A minibinder for enamine/imine deaminase

The binder covers a mostly helical surface of enamine/imine deaminase, where a nonpolar patch of methionine, valine and phenylalanine lies among lysines and acidic side chains. The binder has 65 residues and meets this surface with its second and fourth helices. All structures and binding outcomes here come from computation, not measurement.

Target sequence: MSEKIYTKQAPEPLGPYSQAIATDKIVFMSGQLGLKDGKLAPDLAGQTKQAIMNLQSVLKEAGLSLENIVKTNCFLTNLDDFNEFNQVYAEFFGDIAPARSAVQVGKLPAGGIVEIEAIAVR

Starting binder: NEIEEYLEKGEYYKIELKLFRLAKRGVSREELMEMAQEIANRIGDEEEREDFFEDAEFVIDMGSV

Co-folded model of the target and the binder:
Amino acid sequence: MSEKIYTKQAPEPLGPYSQAIATDKIVFMSGQLGLKDGKLAPDLAGQTKQAIMNLQSVLKEAGLSLENIVKTNCFLTNLDDFNEFNQVYAEFFGDIAPARSAVQVGKLPAGGIVEIEAIAVR
Amino acid sequence: NEIEEYLEKGEYYKIELKLFRLAKRGVSREELMEMAQEIANRIGDEEEREDFFEDAEFVIDMGSV
């Protein structure tokens, strides 16, 4: 049995998806952009920070934290920005060190330049 | 003085990350919120000041578990 996770503290889904789907052990989290109140942070570092804050808001609704994340998928529109992305990412995930993929994509929704998707376990 | 440089460059996220690190090290929420308010007061633009303070509170709470 799975359940949909929803919180007003993270961006409202703008399509046919949930912020996360929780099963007995695994929580599948939708990718988060650097959006807050419908507005993108102005640069890569800000969007990375905000995307991670959005993941935390969804996790909190499920009674979890970033420490429950075991996998991230990181989508950047320009991998030349990887070092800047990674500096911010490491502040939140440096101790947790989940498995990670980081790849360049052609385009992200809403004009985003970074999106972070996660899988957590309870 | 590092904070002075970040304020001059508008690199507020670096200040927020320093507050997060301090919270993880056990600095009290009360002390960190006072620091965040003092720093916010030095940001001239109202919108930037409010955004900074909200984000600082968020990351202080994340680190203060």

Mutations are in the binder. Each mutant is made from, and compared with, the working design, meaning the best one so far.

1. What does Y13A in helix 2 do? Prediction: The mutant comes out far ahead. Tyrosine rests against target A45 and V88, whereas alanine touches target K49. Binder L17 gains contact with target V88 and binder F20 with target E91, while binder K24 trades a salt bridge with target D95 for a hydrogen bond to the E91 backbone. Removing the ring probably lets the helix settle closer. Y13A enters the working design.

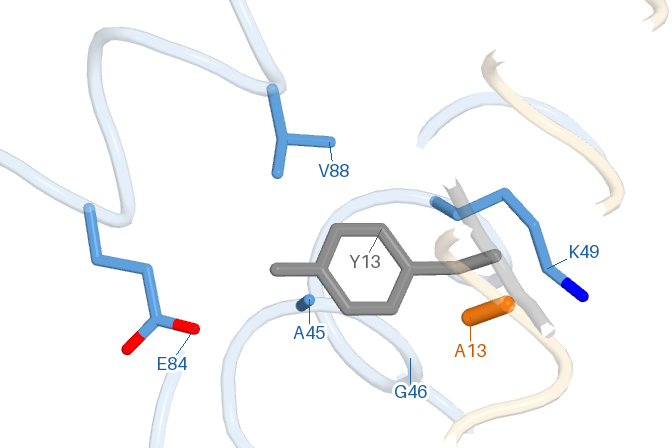
Y13A near target A45, K49 and V88, with the old side chain gray, the new one orange and target residues blue. Throughout, dashed lines are the polar contacts of just the one model drawn; the text goes by what most predictions agree on, which may be fewer bonds.

2. How does F20Y in helix 2 fare? Prediction: It is a poorer predicted binder. Both rings lie against target E91 and F92, so the contacts do not explain the difference. The added hydroxyl may be costly to bury.

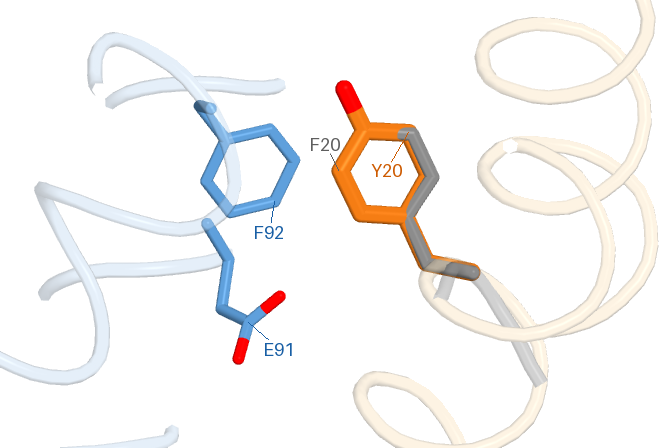
F20Y beside target E91 and F92.

3. What about F20W? Prediction: The calculation strongly disfavors it. Phenylalanine fits against target E91 and F92, but with tryptophan the binder cannot be placed reliably. The double ring may be too large for the space.

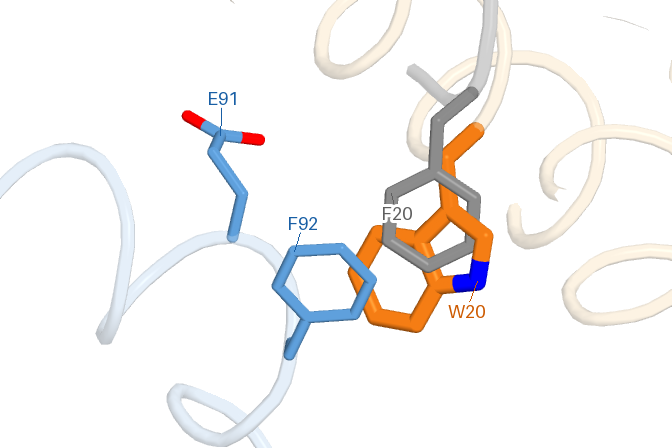
F20W with target E91 and F92.

4. What follows from K14R and L17I, both in helix 2? Prediction: The pair is favored. Arginine keeps lysine's contact with target A45 and its salt bridge to E84. Isoleucine retains leucine's contacts with target V88 and F92 and adds K49 and E91, though binder K24 loses its bonds to E91. The broader packing may account for the gain, but neither mutation is tested alone. Both are carried forward.

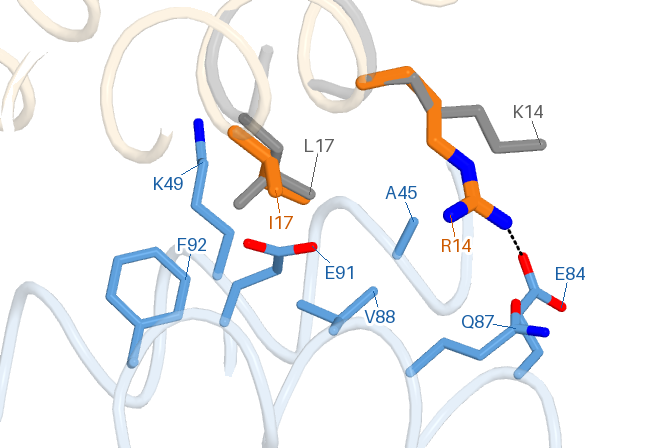
K14R and L17I among target A45, K49, E84, V88, E91 and F92.

5. What happens with A13L plus F58I in helix 4? Prediction: This mutant falls far behind. Leucine adds contact with target A45, but binder R14 loses target A45 and E84, and binder I17 loses target K49. At position 58, isoleucine keeps target M53 but gives up Q56. Binder D51 gains bonds to target K36 while nearing the like-charged D37. Crowding at 13 and reduced reach at 58 could both contribute.

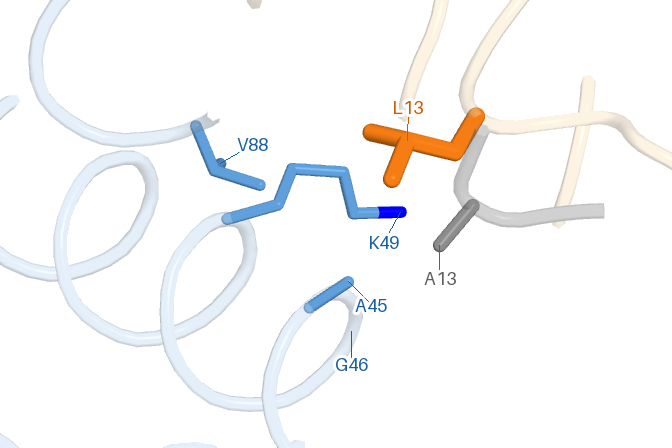
A13L near target A45, G46, K49 and V88.

6. How does I17E compare? Prediction: It is a much poorer predicted binder. Isoleucine nestles among target K49, V88, E91 and F92, while glutamate yields no dependable model of the complex. Burying a negative charge against nonpolar groups and beside another glutamate is probably costly.

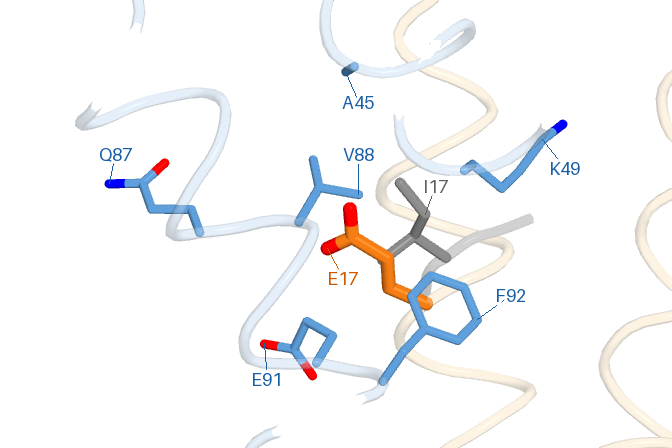
I17E among target K49, V88, E91 and F92.

7. What comes of A13E with E47I in helix 4? Prediction: The combination is heavily disfavored. The new glutamate still touches target K49 and adds G46, but sits near the negative D43. Isoleucine forfeits the salt bridge from position 47 to target K39. Binder R14 loses target A45, although binder R21 gains a bridge to target D95. Repulsion and the lost charge pair are both plausible causes.

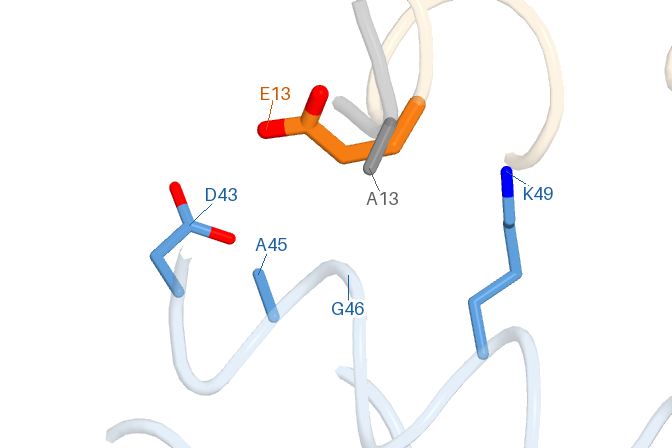
A13E beside target D43, A45, G46 and K49.

8. And A13I with E16D, both in helix 2? Prediction: They come out well behind, by a large margin. Isoleucine adds contacts with target A45 and G46. The shorter aspartate keeps the salt bridge to target K49 but no longer packs against it. Binder R14 and I17 lose the same contacts as in mutant 5, suggesting that bulk at 13 displaces its neighbors, though its effect is not isolated.

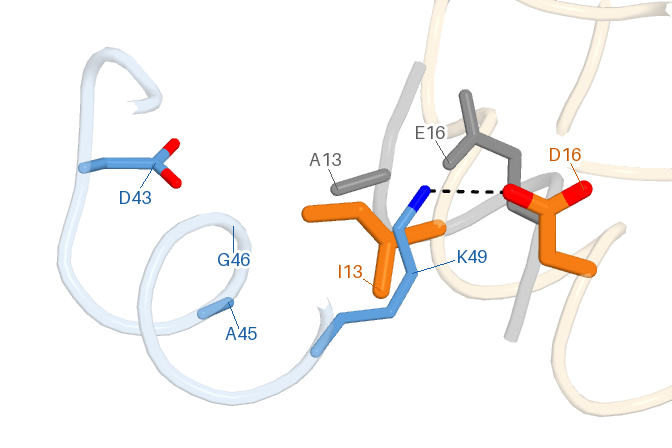
A13I and E16D near target D43, A45, G46 and K49.

9. What if A13Y restores the original tyrosine? Prediction: The calculation strongly disfavors it. Alanine sits against target K49, whereas this mutant has no trustworthy bound arrangement. Together with mutant 1, this suggests that there is little room here.

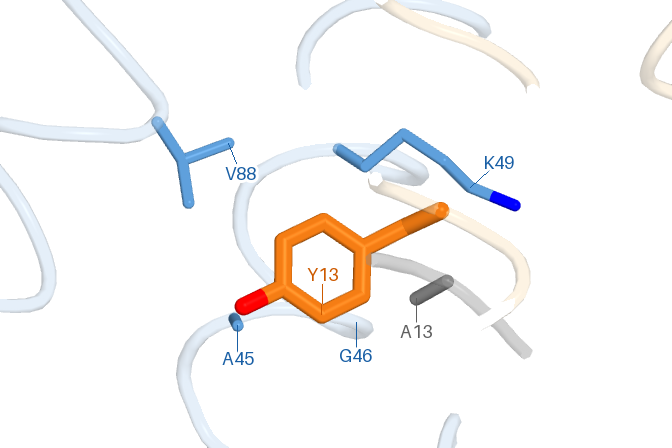
A13Y near target A45, G46, K49 and V88.

10. What do R14H and F58I do together? Prediction: They make a far poorer predicted binder. Histidine keeps target A45 but loses the salt bridge to E84, and isoleucine again holds target M53 without Q56. Either loss could matter.

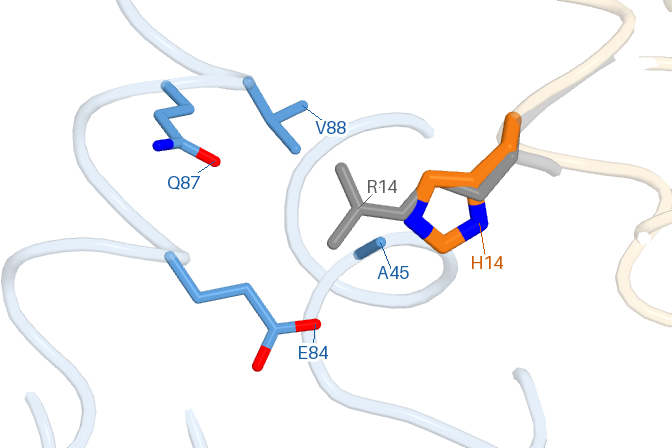
R14H near target A45, E84, Q87 and V88.

11. What is the effect of E5K in helix 1? Prediction: It comes out about level. Neither side chain makes lasting contact with the target, which probably explains why reversing the charge matters so little. The working design keeps E5.

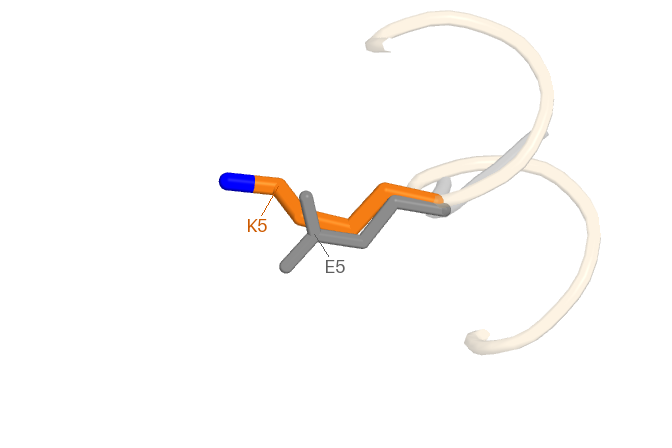
E5K, with no target residue close enough to draw.

12. How does V59L in helix 4 fare? Prediction: It is a better predicted binder. Valine touches only target M53, while leucine also reaches K49 and F92. The longer side chain seems to fill the nonpolar patch more fully, outweighing binder F20's lost contact with target E91. V59L joins the working design.

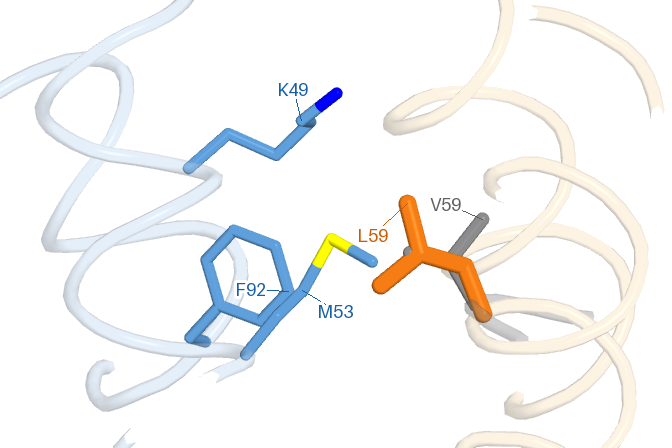
V59L with target K49, M53 and F92.

13. What does R14A do? Prediction: The mutant comes out behind. Arginine's contact with target A45 and salt bridge to E84 both disappear. Binder I17 also loses target V88, and binder E54 approaches the like-charged target D37. Arginine appears to anchor this edge of the interface.

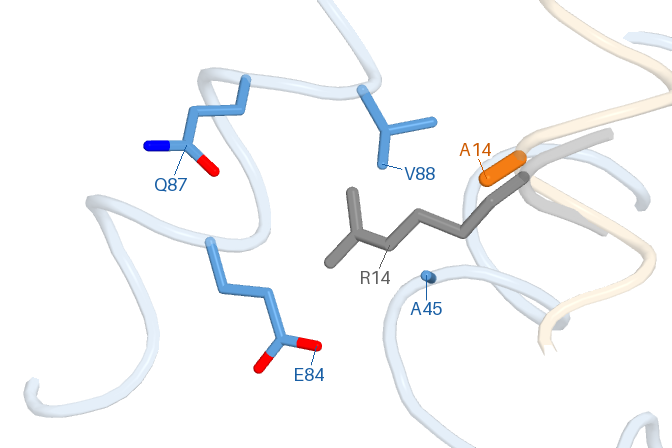
R14A near target A45, E84, Q87 and V88.

14. What about F20E? Prediction: It is strongly disfavored. Phenylalanine leans on target F92, but with glutamate no convincing placement emerges. A charged group is probably a poor partner for that ring, especially next to target E91.

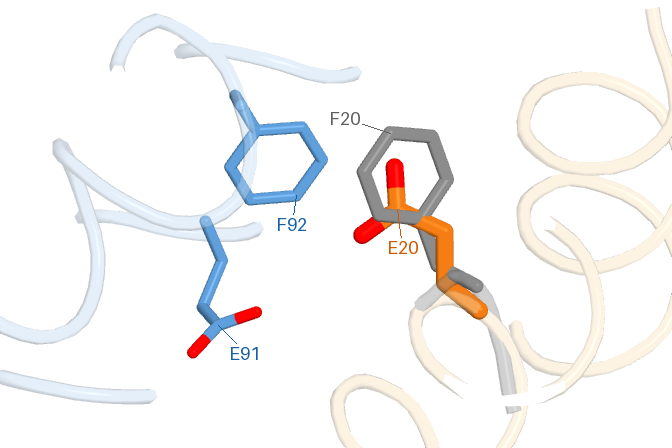
F20E beside target E91 and F92.

15. How do E16L and F20I fare as a pair? Prediction: They finish far behind. The working design pairs E16 with target K49 and F20 with target F92, whereas the mutant's position on the target is uncertain. Losing the charge, the aromatic ring or both may be responsible.

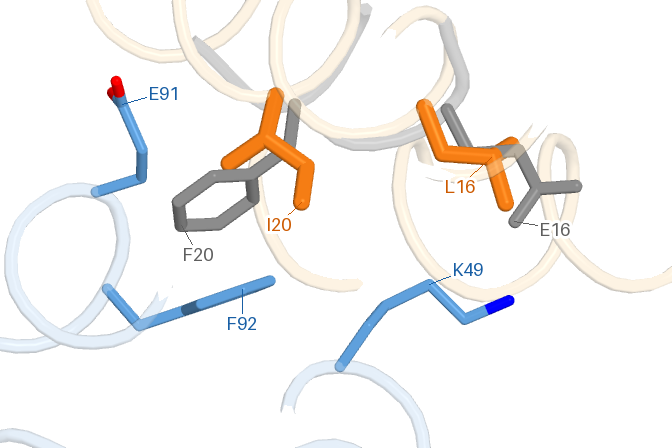
E16L and F20I laid onto the earlier design's pose, near target K49, E91 and F92.

16. What happens with R14N and R21H in helix 2? Prediction: The result is a much poorer predicted binder. Asparagine loses target A45 and E84. Histidine still touches and hydrogen-bonds to target E91 but lacks arginine's salt bridge. Binder I17 loses target V88, and a new bridge from binder K24 to target D95 apparently cannot compensate.

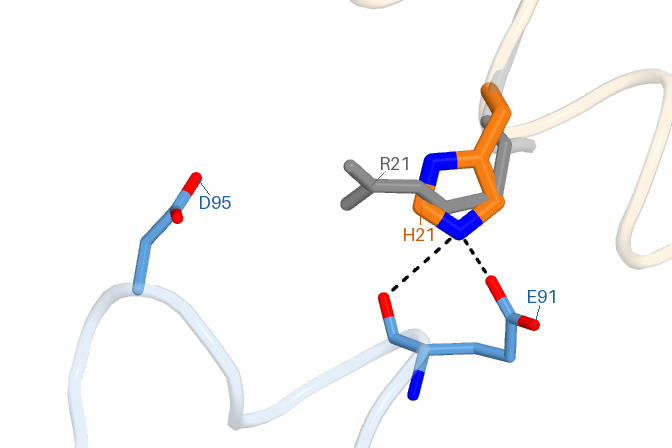
R21H beside target E91 and D95.

The best design overall is mutant 12, which carries Y13A, K14R, L17I and V59L and comes out far ahead of the start in the prediction.

Final binder: NEIEEYLEKGEYARIEIKLFRLAKRGVSREELMEMAQEIANRIGDEEEREDFFEDAEFLIDMGSV

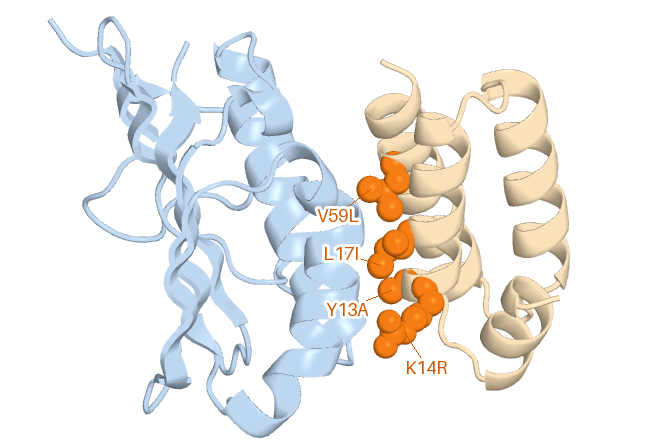
The final complex, with the target pale blue, the binder pale orange and side chains that differ from the start as orange spheres.

What does this target want from a binder? The predictions favor a closely fitted nonpolar center: a small alanine at binder position 13, isoleucine at 17 against target V88 and F92, phenylalanine at 20 against F92, and leucine at 59 spanning target K49, M53 and F92. Binder F58 and M62 extend the packing toward target Q56, though F58 is changed only in pairs and M62 is untested.

Around this center, the favored design has complementary charges. Binder R14 and R21 meet target E84 and E91, while binder E16, E47, E54 and D55 meet the target lysines K36, K39 and K49. Of these binder positions, only 14 is tested alone.

The predictions disfavor tyrosine at 13 and probably other bulky residues there, glutamate at 17 or 20, larger rings at 20, and mutants that remove the salt bridges at 14, 16, 21 or 47.